# Reshaping a nanobody against a luciferase domain-containing protein

The nanobody covered a mostly helical surface of a luciferase domain-containing protein from Streptosporangiales: a hydrophobic patch with acidic residues at one end and a lysine at the other.

Target sequence: MAGMTAWRRTAERHGPYVARAVAEFRSWPALAVSDTRRGPKFAVHGTEILRLSGADEVQVRLTAPAIDRLAPYLRECGQVQACPDRAWVAVQVDAEPDLDLLFALTSVAIKEHVA

Starting nanobody: QVQLVESGGGLVQAGGSLRLSCAASGFNLIGLAVAWFRRAPGKEREFVAAILFLDGDTFYTDSVKGRFTISRDHAKNTVSLQMNSLRPEDTAVYYCATKRFLGEYSYWGQGTRVTVSA

All structures and binding effects were computed, not measured. Numbering runs sequentially along each chain, without an antibody scheme. Target residues are labelled as such; all others are the nanobody's. Each mutant was built on and compared with the current lead, initially the starting nanobody.

## 1. L54I and D57E

In CDR2, L54 rested against target A104 and L105, while D57 formed a salt bridge with target K111. The mutant was inferior by the score. I54 added target V108 and E57 kept the bridge, but F101 lost its backbone hydrogen bond to target D100, a possible cost.

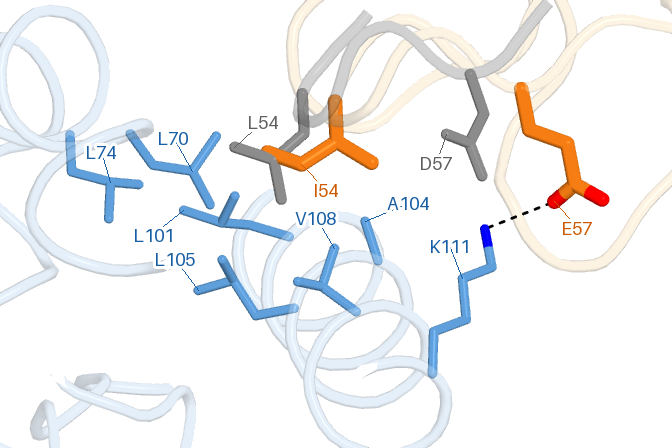
L54I and D57E near target A104, L105, V108 and K111, with old side chains gray, new ones orange and target residues blue. Dashes in these pictures mark polar contacts in a single prediction; some don't hold up in repeat predictions, and the text doesn't count them.

## 2. D57E and R100G

D57 paired with target K111; R100, in CDR3, formed salt bridges with target E96 and D100. These replacements were predicted to boost binding and were carried forward. E57 preserved its pairing, while G100 only grazed target D100. The contacts do not explain the gain.

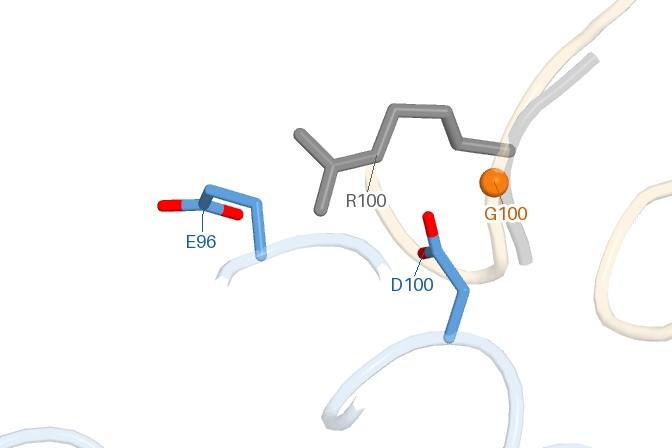
R100G beside target E96 and D100.

## 3. L102G and G103K

In CDR3, L102 lay against target E24 and F103, whereas G103 had no lasting partner. Far superior by the score, this mutant became the current lead. K103 bridged to target E96 and D100, G102 made little contact, and F101 lost its backbone hydrogen bond. Returning positive charge to the acidic pair plausibly helped, though removing the leucine may also have contributed.

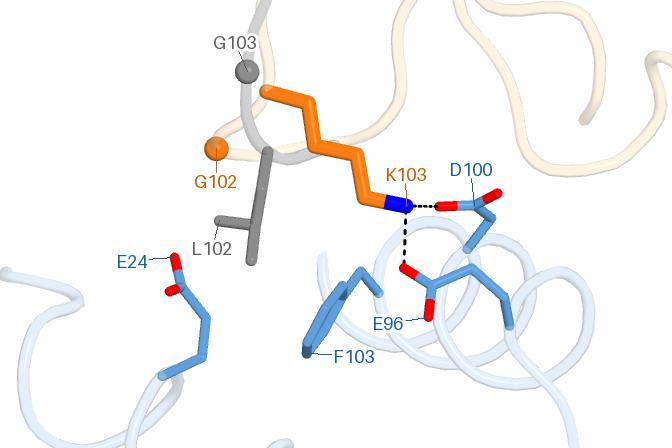
L102G and G103K with target E24, E96, D100 and F103.

## 4. L54Y and G100K

L54 now contacted target L70, A104 and L105, and G100 brushed target D100. The pair was predicted to destabilize the complex greatly. The nanobody could not be placed reliably, leaving its contacts unknown; tyrosine may have been too bulky for the leucine's site.

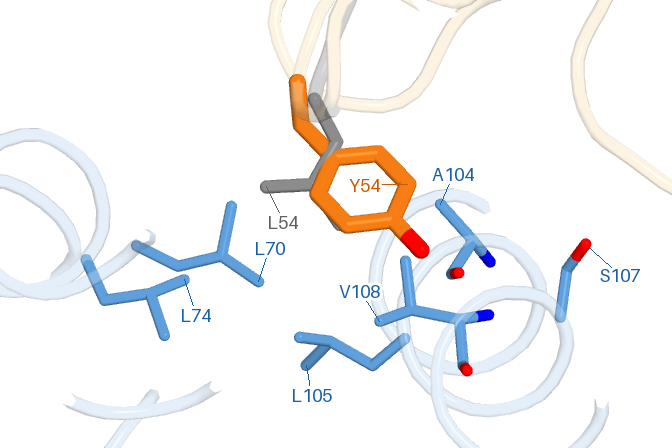
L54Y, overlaid on the earlier pose, near target L70, A104 and L105.

## 5. G31Y and L52G

G31, in CDR1, lightly touched target D100, L101 and A104; L52, in CDR2, grazed target K111. The replacements were predicted to diminish binding sharply, and no dependable arrangement emerged. Glycine lets a backbone approach a helix closely, so a ring at position 31 may have lacked room.

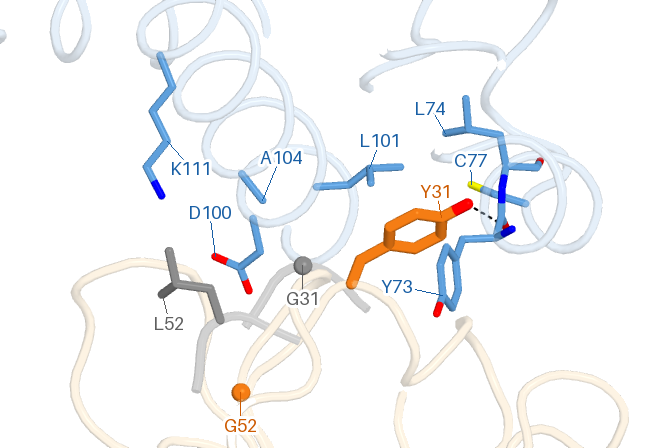
G31Y and L52G with target D100, L101, A104 and K111.

## 6. I30L and K103G

I30, in CDR1, leaned on target C77 and L101, while K103 paired with target E96 and D100. By the score, the mutant was far inferior. L30 kept the same partners, but G103 lost both salt bridges, making the missing charge the likelier cause.

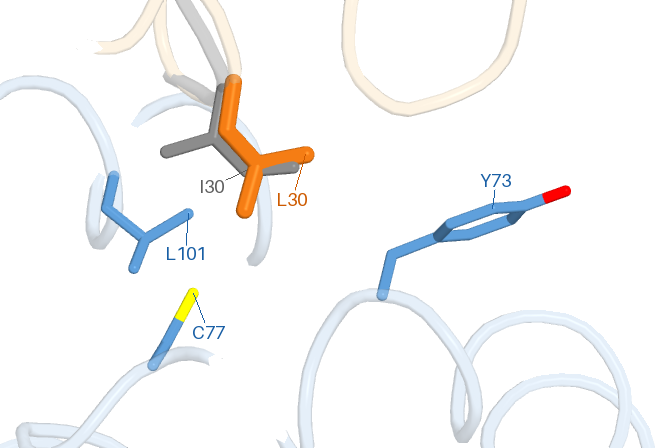
I30L beside target Y73, C77 and L101.

## 7. L52A, G100R and K103S

L52 and G100 skimmed target K111 and D100, respectively, and K103 bridged to target E96 and D100. Predicted to stabilize the complex, all three replacements entered the current lead.

A52 and S103 made no persistent contact. R100 took over both bridges, hydrogen-bonded to the backbone of target E96 and lay along target L99, D100 and F103, despite the nearby positive charge of target R20. Arginine's long, charged side chain may suit this mixed surface. However, mutant 2 improved while losing it, so its value probably depended on the accompanying residues.

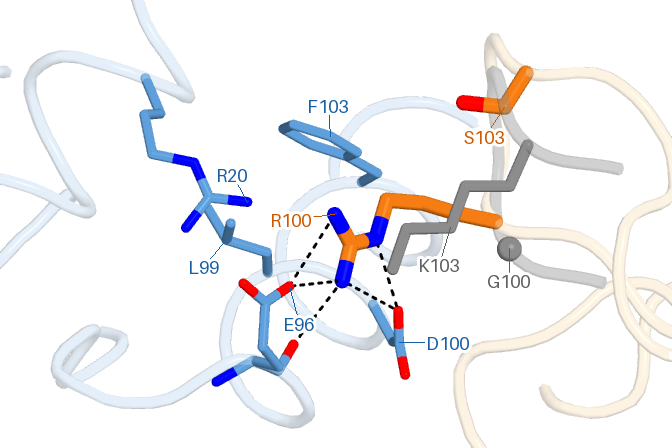
G100R and K103S with target R20, E96, L99, D100 and F103.

## 8. I30L and L54F

I30 lightly contacted target Y73, C77 and L101; L54 nestled among target L70, A104 and L105. This combination was predicted to diminish binding greatly. The nanobody sat differently, with L30 on target Y73 and A104, and F54 on target R69, L70, V108, K111 and E112. Perhaps the ring could not fit the original site.

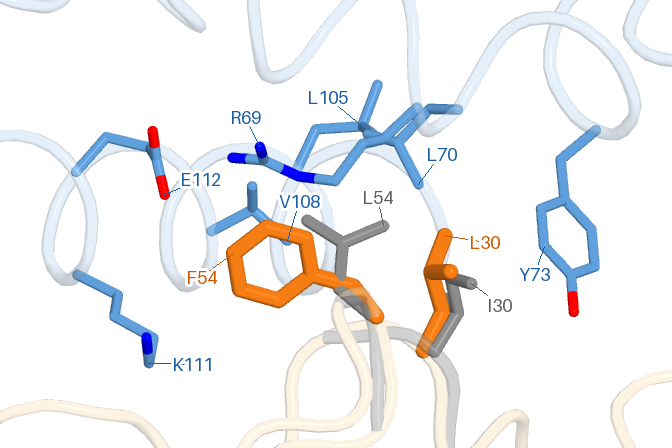
L54F and I30L near target R69, L70, Y73 and V108, with the old binder overlaid on the new pose.

## 9. G31Y and R100N

G31 skimmed target D100, L101 and A104, and R100 engaged the target's acidic pair. The mutant proved far inferior by the score, with no trustworthy placement. Crowding at position 31 or asparagine's shorter, neutral side chain could have been responsible.

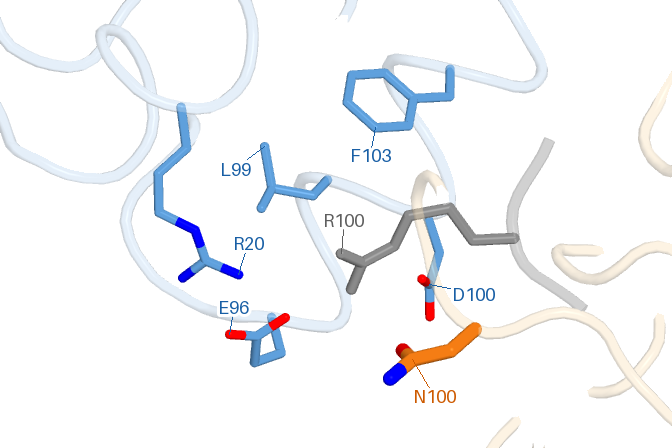
R100N, overlaid on the earlier pose, near target E96 and D100.

## 10. L32G, F53W and G102L

L32, in CDR1, pressed against target D100; F53, in CDR2, had no regular partner; G102 grazed target E24 and W28. Together, the replacements were predicted to destabilize the complex severely. The geometry was uncertain, so contacts cannot apportion the loss.

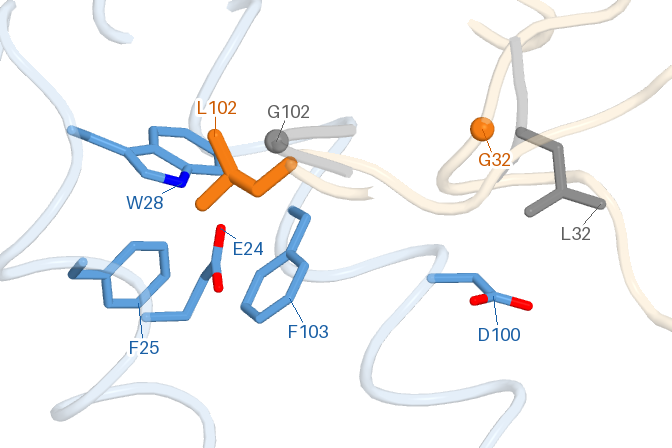
G102L and L32G, overlaid on the earlier pose, near target E24, W28 and D100.

## 11. L32H, D55W and G102L

L32 contacted target D100, and G102 brushed target E24 and W28. D55, in CDR2, touched target V108 and paired with target K111. The mutant was far inferior by the score and lacked a reliable orientation. Tryptophan cannot supply aspartate's salt bridge, one plausible contributor.

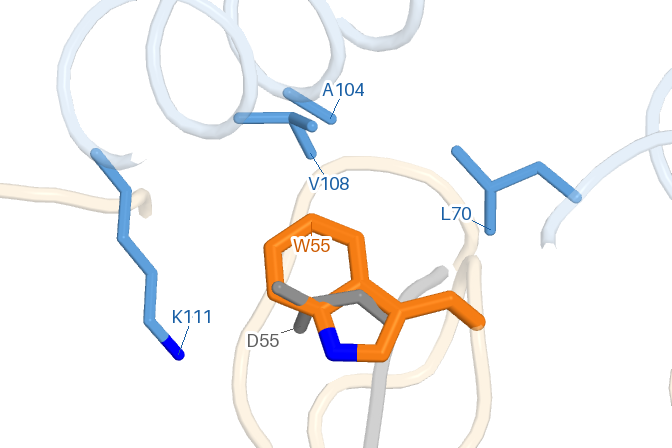
D55W beside target V108 and K111.

## 12. G31H, L54I and G102L

G31 and L54 both bordered target A104, while G102 skimmed target E24 and W28. The trio was predicted to diminish binding steeply. No convincing placement emerged; replacing two glycines may have restricted the loops, and isoleucine's branching may have fitted poorly.

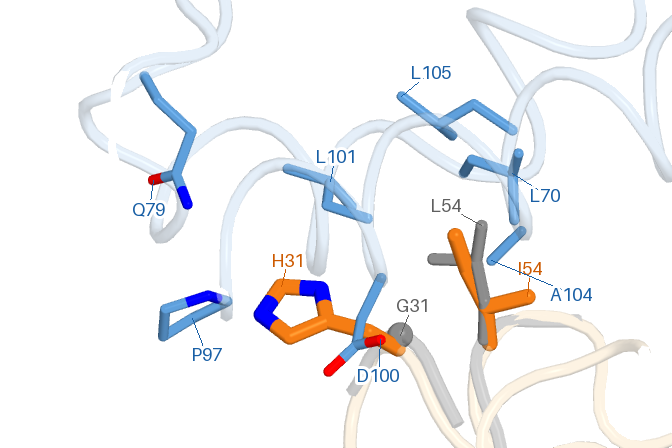
L54I and G31H with target L70, D100, L101, A104 and L105.

## 13. L32D and L54W

L32 rested on target D100, and L54 on target L70, A104 and L105. By the score, this mutant was far inferior. Its contacts were unresolved, but aspartate could have repelled target D100, and tryptophan could have overfilled the hydrophobic site.

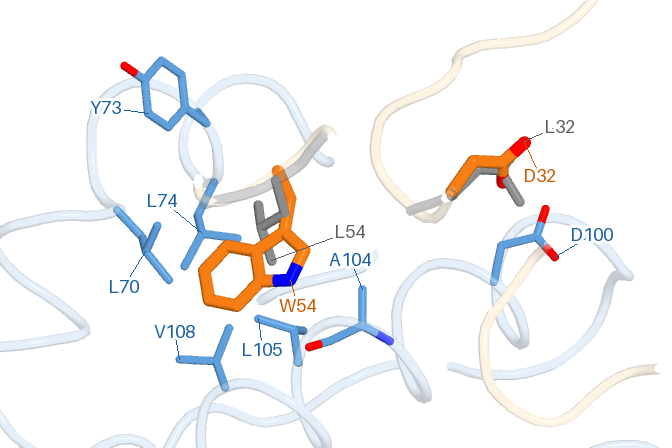
L54W and L32D, overlaid on the earlier pose, near target L70, D100 and L105.

## 14. G31R, R100V and F101Y

G31 grazed target D100, L101 and A104, and R100 held the target's acidic pair. F101, in CDR3, lay against target F103, A104 and S107. The replacements were predicted to destabilize the complex greatly, leaving its arrangement uncertain. Added bulk, lost bridges and a new hydroxyl were all possible causes.

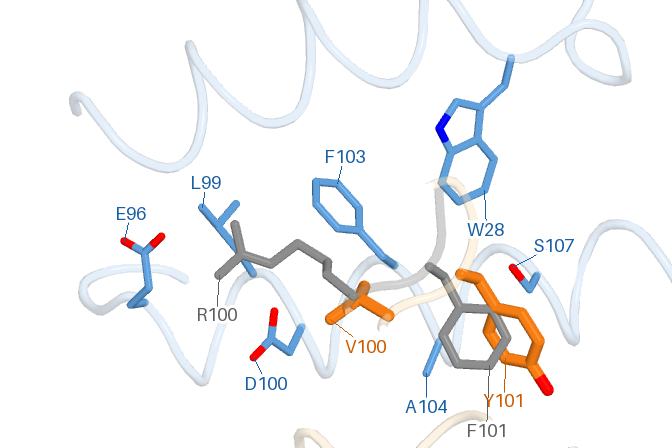
F101Y and R100V with target E96, D100, F103 and S107.

## 15. I30L and L32G

I30 brushed target Y73, C77 and L101, while L32 leaned on target D100. The mutant was far inferior by the score and could not be positioned dependably. Glycine may have sacrificed packing and loosened CDR1, although I30L also appeared in two earlier large losses.

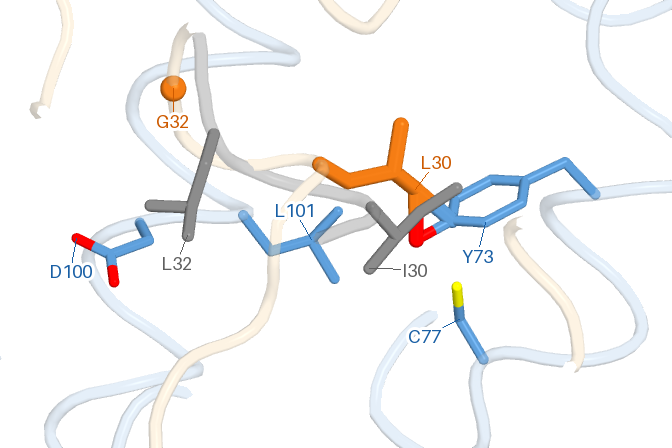
I30L and L32G with target Y73, C77, D100 and L101.

## 16. G31Y and D55E

G31 skimmed target D100, L101 and A104; D55 engaged target V108 and K111. This pair was predicted to diminish binding sharply, with no reliable geometry. Because glutamate preserves the charge, tyrosine's bulk was the likelier problem.

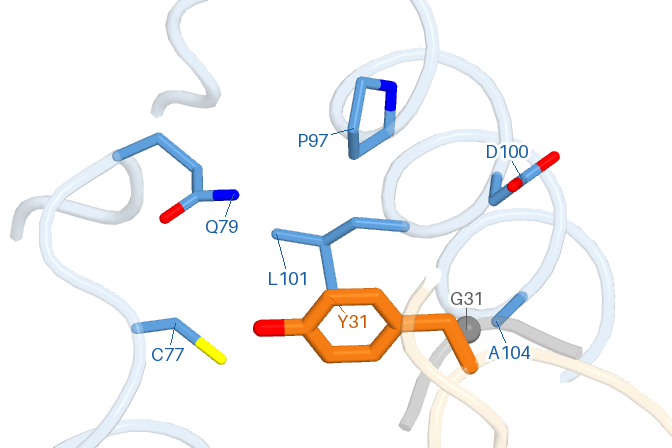
G31Y near target D100, L101 and A104.

## 17. R100M and F101Y

R100 bridged to target E96 and D100, and F101 contacted target F103, A104 and S107. The replacements were predicted to destabilize the complex severely.

The nanobody slid: M100 met target W28, and Y101 met target S107 and K111. L32 left target D100, while L54 traded target A104 and L105 for target V108. Backbone hydrogen bonds from G31 and Y101 to target S107, and a bridge from D55 to target R69, apparently could not compensate.

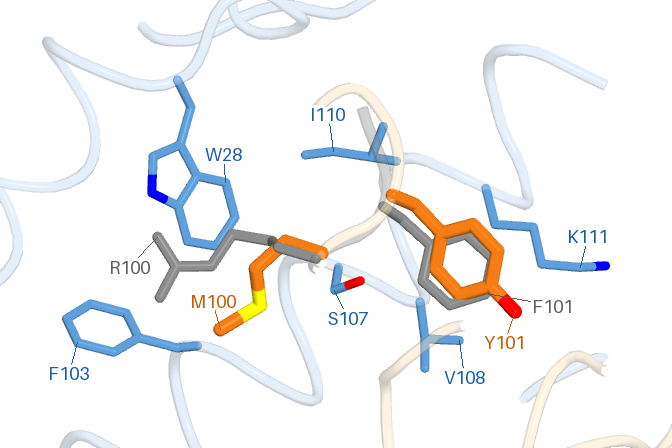
R100M and F101Y near target W28, S107 and K111, with the old binder overlaid on the new pose.

## 18. L54V, R100G and G102K

L54 sat among target L70, A104 and L105, R100 engaged the target's acidic pair, and G102 grazed target E24 and W28. The mutant was far inferior by the score. Its placement was unclear, but valine's shorter reach and the loss of arginine's bridges may have contributed.

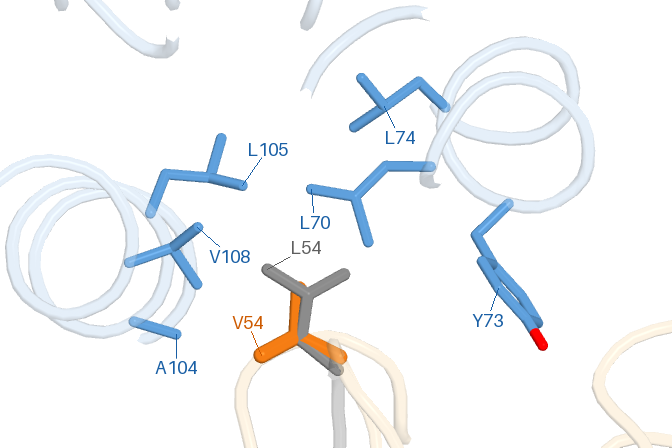
L54V near target L70, A104 and L105.

## The resulting nanobody

Mutant 7 was the best overall, far superior to the start by the score and with a confidently modelled interface. It carried L52A, D57E, L102G and G103S, with R100 removed and later restored.

Final sequence: QVQLVESGGGLVQAGGSLRLSCAASGFNLIGLAVAWFRRAPGKEREFVAAIAFLDGETFYTDSVKGRFTISRDHAKNTVSLQMNSLRPEDTAVYYCATKRFGSEYSYWGQGTRVTVSA

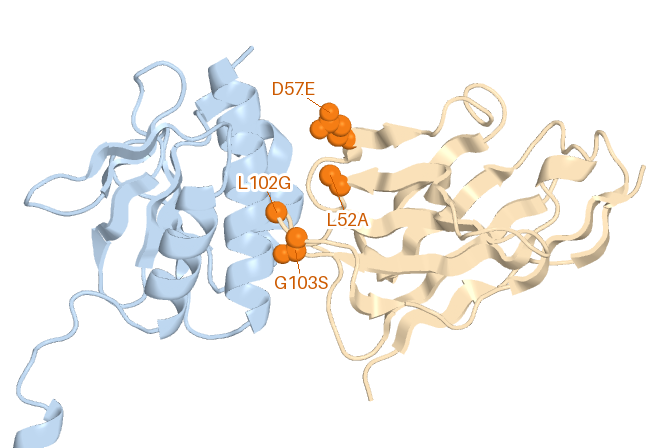
The final complex, with the target pale blue, the nanobody pale orange and side chains differing from the start as orange spheres.

## What this target wants

The predictions favor a hydrophobic center flanked by complementary charges. Leucine at 54 fitted against target L70, A104 and L105, and phenylalanine at 101 against target F103, A104 and S107. Acidic residues at 55 and 57 met target K111. A positive CDR3 side chain served target E96 and D100, as R100 in the best design or K103 earlier. L32 added packing against target D100, as did framework H74 against target Y73.

The predictions also favor glycine at 31 and 102. They argue against aromatic or beta-branched residues at 54, replacing I30, L32 or F101, and leaving the target's acidic pair unpartnered in the final loop. Because every mutant combined replacements, these individual preferences remain inferences.